# Swapping residues in a minibinder against a gamma-butyrobetaine hydroxylase-like domain

The target is the gamma-butyrobetaine hydroxylase-like N-terminal domain-containing protein from an Acidobacteriota bacterium.

Target sequence: MKPARIEIFPSGELGIVWEDGHESFYPGKDLRCQCRCALCVDEATGRKILDDARVPGDVRPARADPVGNYGINIAFSDGHSTGIYANRWLREHCPCGGPH

Starting binder sequence: SRFERIFREMAHNFFLLMEDIVEEEPPNPEEDLEDVHESIEKFMVRAMEEEGRRSGMSRRDIEREVEKHKKKMKEVKEEAKRELRRKLRERRQ

Backbone model:
């Protein structure tokens, strides 16, 4: 499933309107703390390296751009800009609490 | 270096998205991989230019580092294409 629209809200949330019309809203700190890049997760063990307590509580998305038809590059206000979140992952982890 | 770190993170992300292409089995998977690579390269270049400016590097030195890593990312693309073909063949038998 692909995003039809991506917005950054003043509240610090990332908003996605999917092509099927579903809408997802992700708090910026939640996305930042769930980054799976090599700086945030130990590739050998799969354990999370990132300490959530060290992420600023007011961290927010600063920029969000599509990566082909498969993901979104999100740059954060804390300077972390290499995070890429798969569309499949984002849809599966929509905070709405419903099936996706 | 910080440039090498940016490159490694972008290459890692590229292979993660290649796995999603394999899972979806789209009608033209290599074209989809090319599109992903184009985006990854663009964002890698942006991150490297920002880092170079933050570090006070000359424009020429930034361009040299960017070009070096673009060549490396092209090699990563070719590796990912081979892996994509292999994985799709395995799913088809």
């Amino acid at each position: 499933m692909k995003p039809a629209r991506i917005e950054i809200f003043p509240s610090g949330e990332l908003g996605i309107v999917w092509e099927d019309g579903h809408e997802s809203f992700y708090p910026g700190k939640d996305l930042r703390c769930q980054c799976r890049c090599a700086l945030c997760v130990d590739e050998a063990t799969g354990r999370k390296i990132l300490d959530d307590a060290r992420v600023p509580g007011d961290v927010r998305p600063a920029r969000a751009d599509p990566v082909g038809n498969y993901g979104i590059n999100i740059a954060f206000s804390d300077g972390h800009s290499t995070g890429i979140y798969a569309n499949r992952w984002l849809r599966e982890h929509c905070p709405c609490g419903g099936p996706h | 270096s910080r440039f090498e770190r940016i490159f490694r993170e972008m290459a890692h992300n590229f292979f993660l998205l290649m796995e999603d292409i394999v899972e979806e089995e789209p009608p033209n998977p290599e074209e989809d991989l090319e599109d992903v690579h184009e985006s990854i390269e663009k964002f890698m270049v942006r991150a490297m230019e920002e880092e170079g400016r933050r570090s006070g590097m000359s424009r020429r030195d930034i361009e040299r580092e960017v070009e070096k890593h673009k060549k490396k990312m092209k090699e990563v693309k070719e590796e990912a294409k081979r892996e994509l073909r292999r994985k799709l063949r395995e799913r088809r038998q």

Nothing here was measured in a lab: every structure and every effect on binding is a model's prediction.

## Design 1: Pro26→Phe and Asp35→Asn

When Pro26→Phe and Asp35→Asn are applied to the starting binder, binding should weaken sharply. In a binder loop, Phe26 rests against the target's Tyr70, which proline only grazed. Position 35 stays at the fringe of target Gly68. Losing a loop-stiffening proline may outweigh the new contact, but the swaps' effects cannot be separated. The starting binder remains the running best.

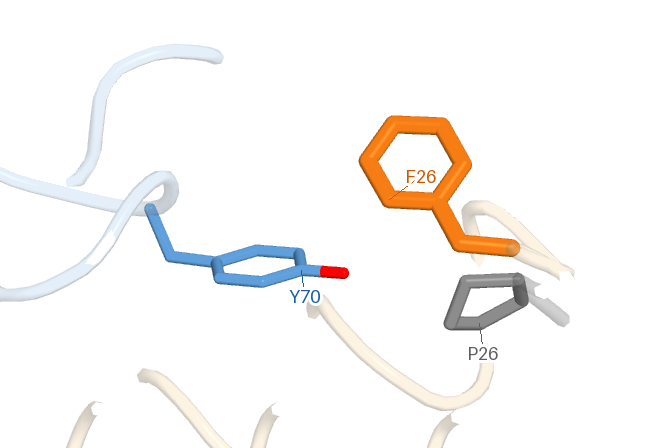
Pro26→Phe beside target Tyr70, with the old side chain in gray, the new one in orange and the target in blue. Throughout, dashed lines are the polar contacts of just the one model drawn; the discussion ignores those that don't recur across predictions.

## Design 2: Glu24→Asp and Ile40→Tyr

With Glu24→Asp and Ile40→Tyr in place, the binder is predicted to fall far short of the running best. Asp24, on the binder's first helix, adds a hydrogen bond to target Tyr70. On the second helix, Tyr40 keeps isoleucine's contact with target Val67 and also reaches Ile84. Elsewhere, binder His12 loses its hydrogen bond to target Glu43. Perhaps the bulky tyrosine shifts the fit, though either swap could be responsible. Neither is kept.

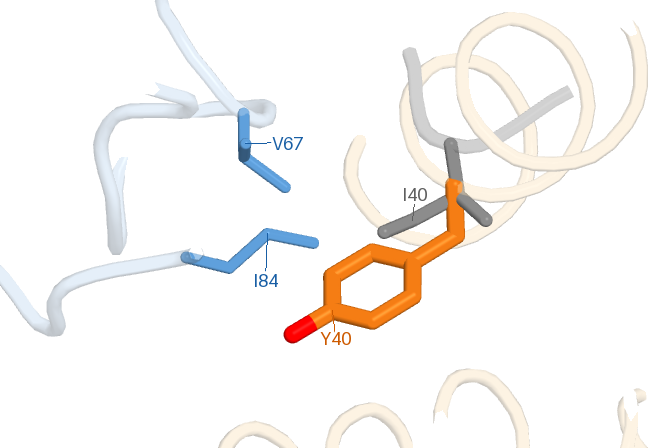
Ile40→Tyr with target Val67 and Ile84.

## Design 3: Asp35→Glu

With Asp35→Glu, the modelled binder appears to hold the target about as tightly. The longer side chain keeps its charge and merely skims target Gly68 and now Asn69, suggesting a peripheral position. Binder His12 loses touch with target Glu43 at no evident net cost. Asp35 stays.

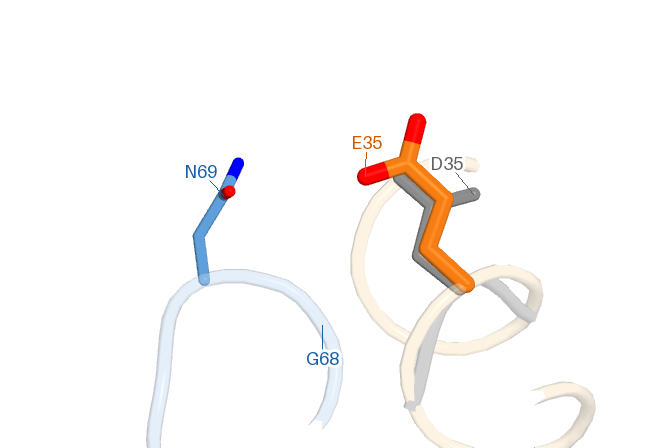
Asp35→Glu near target Gly68 and Asn69.

## Design 4: Val36→Leu and Glu50→Phe

In the prediction, Val36→Leu with Glu50→Phe appears to compromise binding severely. Both sit on the second helix. Valine leaned on target Tyr70, whereas leucine only brushes Val67 and Gly68. Glu50 lay at the edge of target Ser81, and Phe50 finds no lasting partner, possibly leaving a greasy ring exposed. Both swaps are dropped.

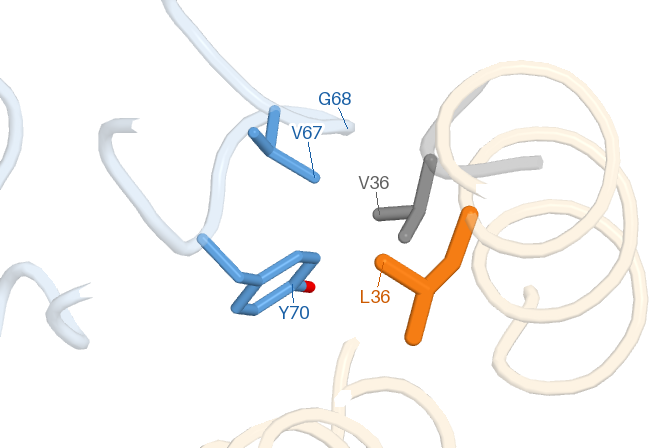
Val36→Leu with target Val67, Gly68 and Tyr70.

## Design 5: Glu24→Gln

Glu24→Gln is expected to leave the binder holding the target about as tightly as before. Glutamine has nearly glutamate's shape and lies against target Tyr70 as well, so this contact probably does not need a negative charge. The running best is unchanged.

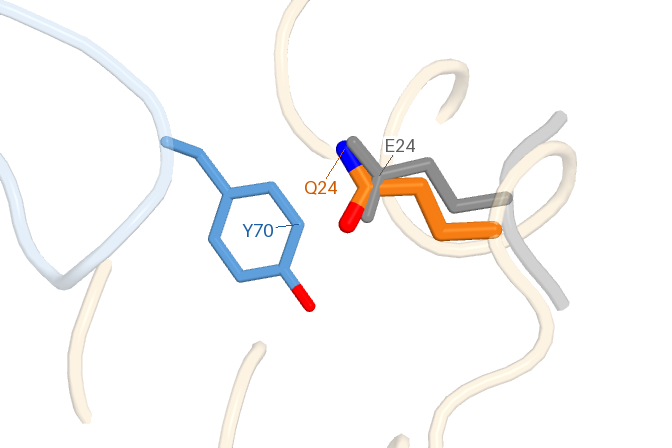
Glu24→Gln next to target Tyr70.

## Design 6: Val36→Leu

On its own, Val36→Leu appears detrimental to predicted binding. The side chain trades target Tyr70 for Val67. Some contacts form elsewhere, but binder His12 and Asn13 lose their hydrogen bonds to target Glu43 and the Thr82 backbone, respectively. Leucine gives up Tyr70 in both designs that carry it, suggesting that the compact valine fits better. Val36 stays.

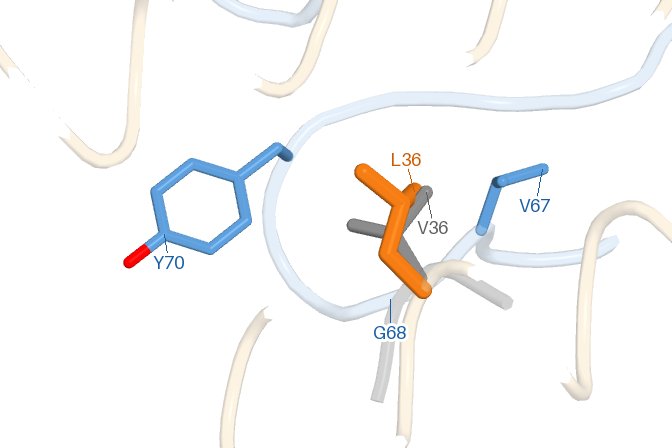
Val36→Leu amid target Val67, Gly68 and Tyr70.

## Design 7: Leu17→Ile and Glu50→Arg

When Leu17→Ile and Glu50→Arg are applied, the computed grip on the target weakens greatly. From the first helix, Leu17 spans a hydrophobic patch of target Val67, Tyr70, Ile84 and Ala86. Isoleucine, which branches closer to the backbone, retains only Tyr70. Arg50 hardly reaches target Gly79 and Ser81. The lost packing is a plausible cause, although neither swap is tested alone. Both are discarded.

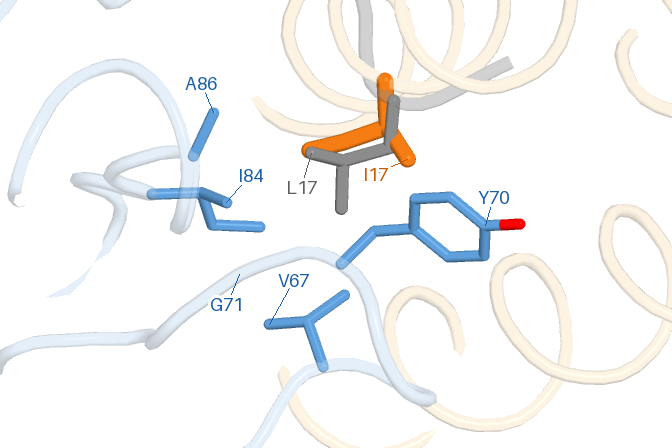
Leu17→Ile with target Val67, Tyr70, Gly71, Ile84 and Ala86.

## Design 8: Ile6→Ser and His12→Gln

With Ile6→Ser and His12→Gln in place, the binder is predicted to roughly match the running best. Neither residue at position 6 holds a stable contact here. His12 touched target Cys37 and hydrogen-bonded to Glu43, while glutamine only grazes Glu43, so the histidine's contacts look dispensable. The swaps are not carried forward.

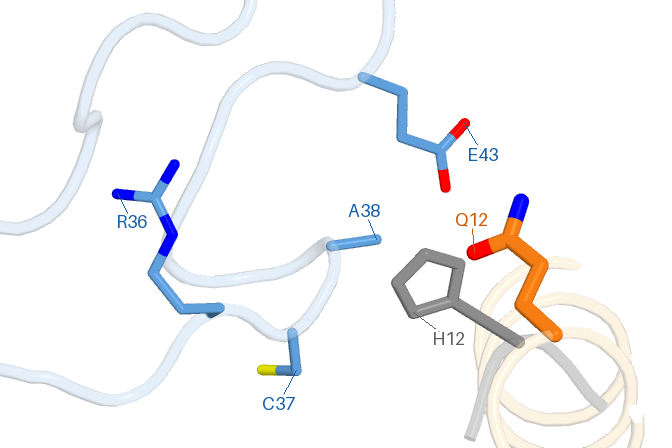
His12→Gln with target Arg36, Cys37, Ala38 and Glu43.

## Design 9: Asp20→Gln

With Asp20→Gln, the modelled binder appears to bind less tightly. Asp20, on the first helix, sits loosely by target Tyr70, Ala86 and Arg88. Glutamine settles against Tyr70, and binder Glu23 loses contact with target Arg88. Removing a negative charge near that arginine may cost more than the new packing returns. Asp20 is retained.

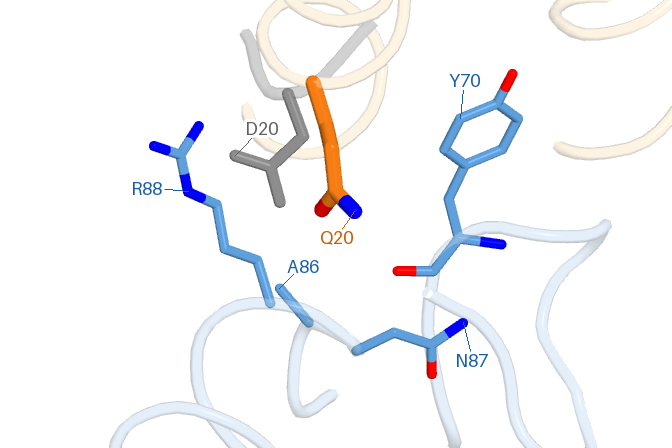
Asp20→Gln with target Tyr70, Ala86, Asn87 and Arg88.

## Design 10: Ser39→Asp

According to the calculation, Ser39→Asp appears to boost binding. On the second helix, both serine and aspartate touch target Val67 and hydrogen-bond to the backbone of Gly68, so the contacts alone do not explain the gain. A charged carboxylate may be a better partner for a backbone NH. This design becomes the running best.

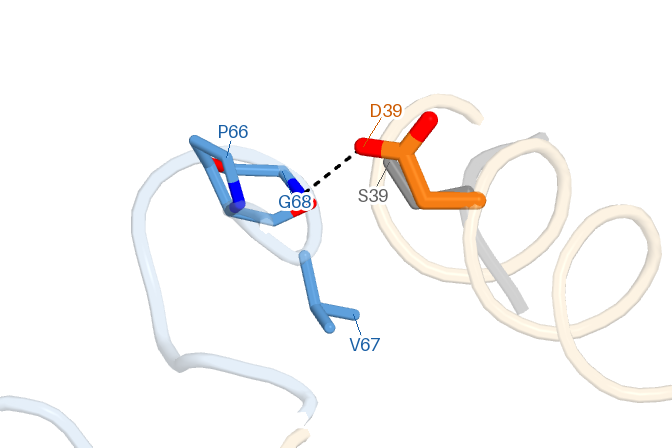
Ser39→Asp alongside target Pro66, Val67 and Gly68.

## Design 11: Glu9→His and Asp39→Leu

Glu9→His and Asp39→Leu are expected to leave the binder far more weakly bound. On the first helix, His9 trades target Leu39 for Cys37, keeps a hydrogen bond to Thr82 and adds one to its backbone. The binder's new Leu39 still meets target Val67, but its hydrocarbon side chain cannot hydrogen-bond to Gly68. That loss may matter, though His9 could share the blame. Neither swap is kept.

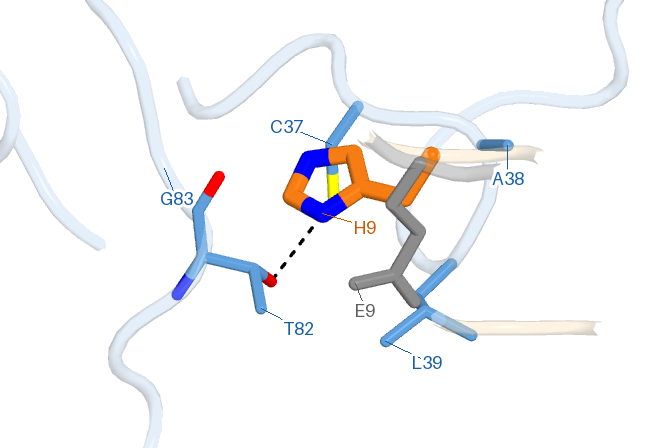
Glu9→His with target Cys37, Ala38, Leu39, Thr82 and Gly83.

## Design 12: Arg5→Gln

Arg5→Gln appears inconsequential for predicted binding. Near the start of the first helix, either side chain lies against target Leu39, a nonpolar partner that presumably has little use for arginine's charge. The running best is still Design 10.

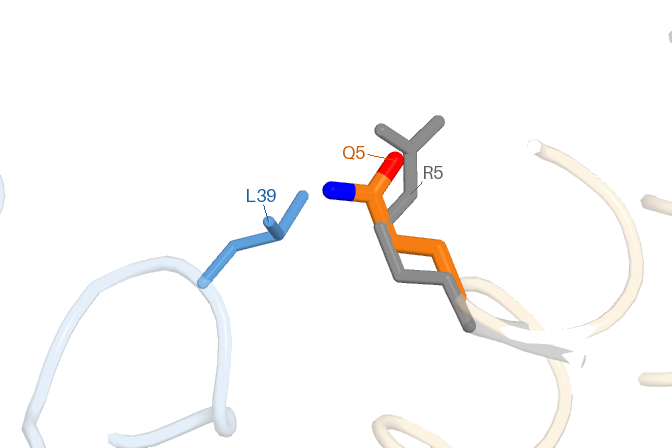
Arg5→Gln beside target Leu39.

## Design 13: Glu9→Ala and Leu16→Met

When Glu9→Ala and Leu16→Met are applied, binding is predicted to strengthen. Ala9 gives up target Leu39 and the hydrogen bond to Thr82 but still nestles against that threonine, now joined by binder Ile6. Further along the first helix, Met16 reaches target Ile84, where leucine had no lasting contact. A smaller residue may let the helix sit closer, and flexible methionine may add packing, but neither is tested alone. Both enter the running best.

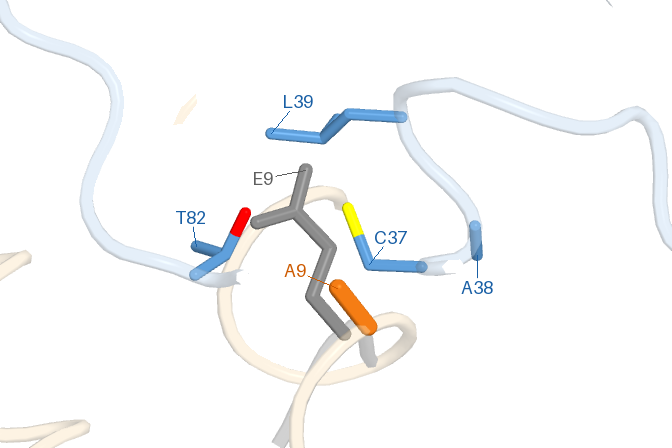
Glu9→Ala with target Cys37, Ala38, Leu39 and Thr82.

## Design 14: Arg5→Gln and Asp20→Glu

With Arg5→Gln and Asp20→Glu in place, the binder is predicted to outperform the running best. Gln5 preserves the contact with target Leu39. By this stage binder Asp20 forms a salt bridge with target Arg88, and the longer glutamate keeps it while also pressing against Ala86 and Arg88. Since Arg5→Gln alone was neutral in Design 12, Glu20 is the likelier source of the gain. Both are carried forward.

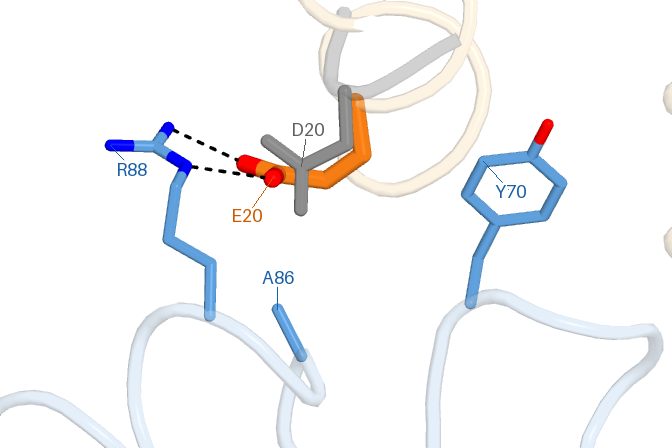
Asp20→Glu with target Tyr70, Ala86 and Arg88.

## Design 15: Phe43→Tyr

With Phe43→Tyr, the modelled binder appears to bind about as tightly. Either ring, on the second helix, covers target strand residues Asp65, Val67 and Asn73. Tyrosine also touches target Pro66 and hydrogen-bonds to its backbone, a bond that may only repay the cost of pulling the hydroxyl out of water. Phe43 stays.

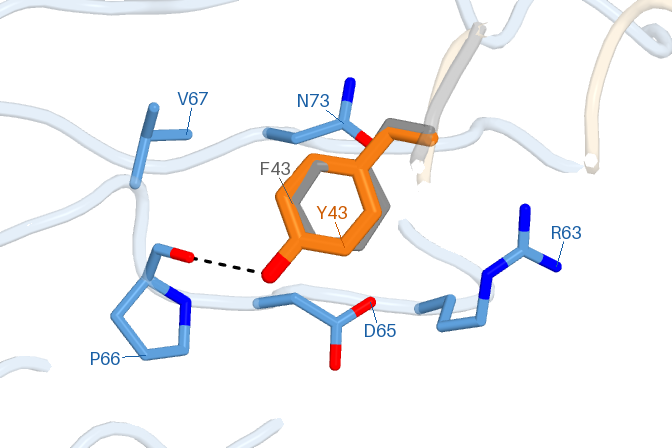
Phe43→Tyr with target Arg63, Asp65, Pro66, Val67 and Asn73.

## Design 16: Met16→Lys

In the prediction, Met16→Lys appears to be neutral. Methionine rested on target Ile84, while lysine only brushes Ile84 and Arg36. That packing therefore seems optional, which cautions against crediting methionine for Design 13. The running best keeps Met16.

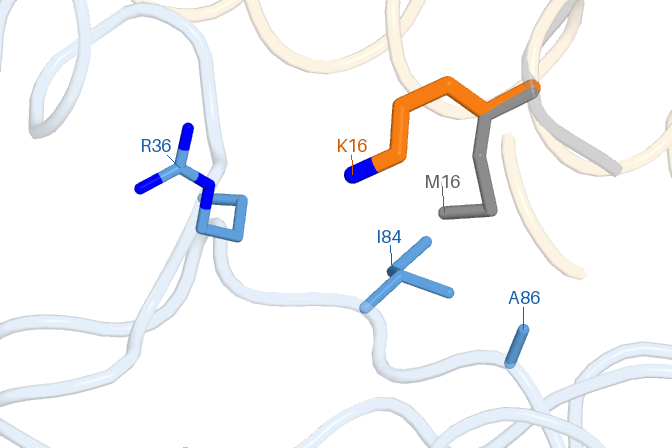
Met16→Lys near target Arg36, Ile84 and Ala86.

## Design 17: Ile21→Glu and Ala47→Leu

Ile21→Glu and Ala47→Leu are expected to leave the binder with a much looser hold. Glu21, on the first helix, still meets target Tyr70 but puts a charge where a hydrophobic group was. Leu47 adds bulk to the second helix yet only skims target Ser81, as alanine did, and Thr82. Contacts shift elsewhere too, with binder Leu17 losing target Ala86 and binder Ile6 losing target Thr82. Either swap could be disturbing the fit, and both are dropped.

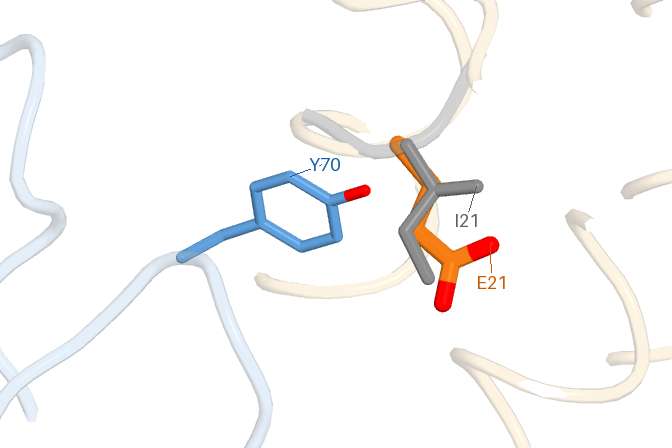
Ile21→Glu beside target Tyr70.

## The overall best design

Design 14 is the overall best, and its predicted binding is far better than the starting binder's. It carries Arg5→Gln, Glu9→Ala, Leu16→Met, Asp20→Glu and Ser39→Asp.

Final binder sequence: SRFEQIFRAMAHNFFMLMEEIVEEEPPNPEEDLEDVHEDIEKFMVRAMEEEGRRSGMSRRDIEREVEKHKKKMKEVKEEAKRELRRKLRERRQ

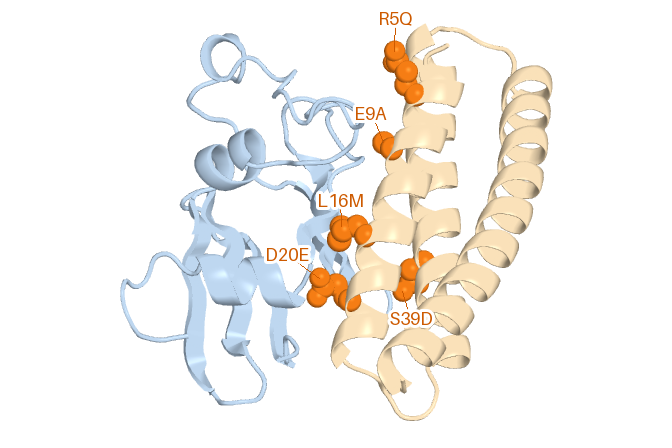
The final complex, with the target in pale blue, the binder in pale orange and the side chains that differ from the start as orange spheres.

## What this target wants from a binder

The predictions favor two helices covering the target's Val67, Tyr70, Ile84 and Ala86 with well-fitted hydrophobic side chains: the binder's Leu17, Ile21, Val36 and Ile40. Beside them, binder position 43 takes either phenylalanine or tyrosine.

Around that core, they favor aspartate at binder position 39, facing the target's Gly68 backbone, and glutamate at 20, reaching target Arg88. Target Thr82 is met by binder Ile6, Ala9, Met10 and a hydrogen bond from Asn13, with the small Ala9 favored as tested alongside Met16. Binder Asp32 and Arg46 make polar links to target Tyr70 and Asp65, respectively, but are never varied. Binder positions 5, 12, 16, 24 and 35 each tolerate at least one polar replacement.

On the binder, the predictions argue against leucine at 36 and glutamine at 20. Paired swaps add less certain warnings against changing the branching at 17, placing a charge at 21, replacing the loop proline at 26, removing the hydrogen bond at 39, and adding bulk at 40 or 47.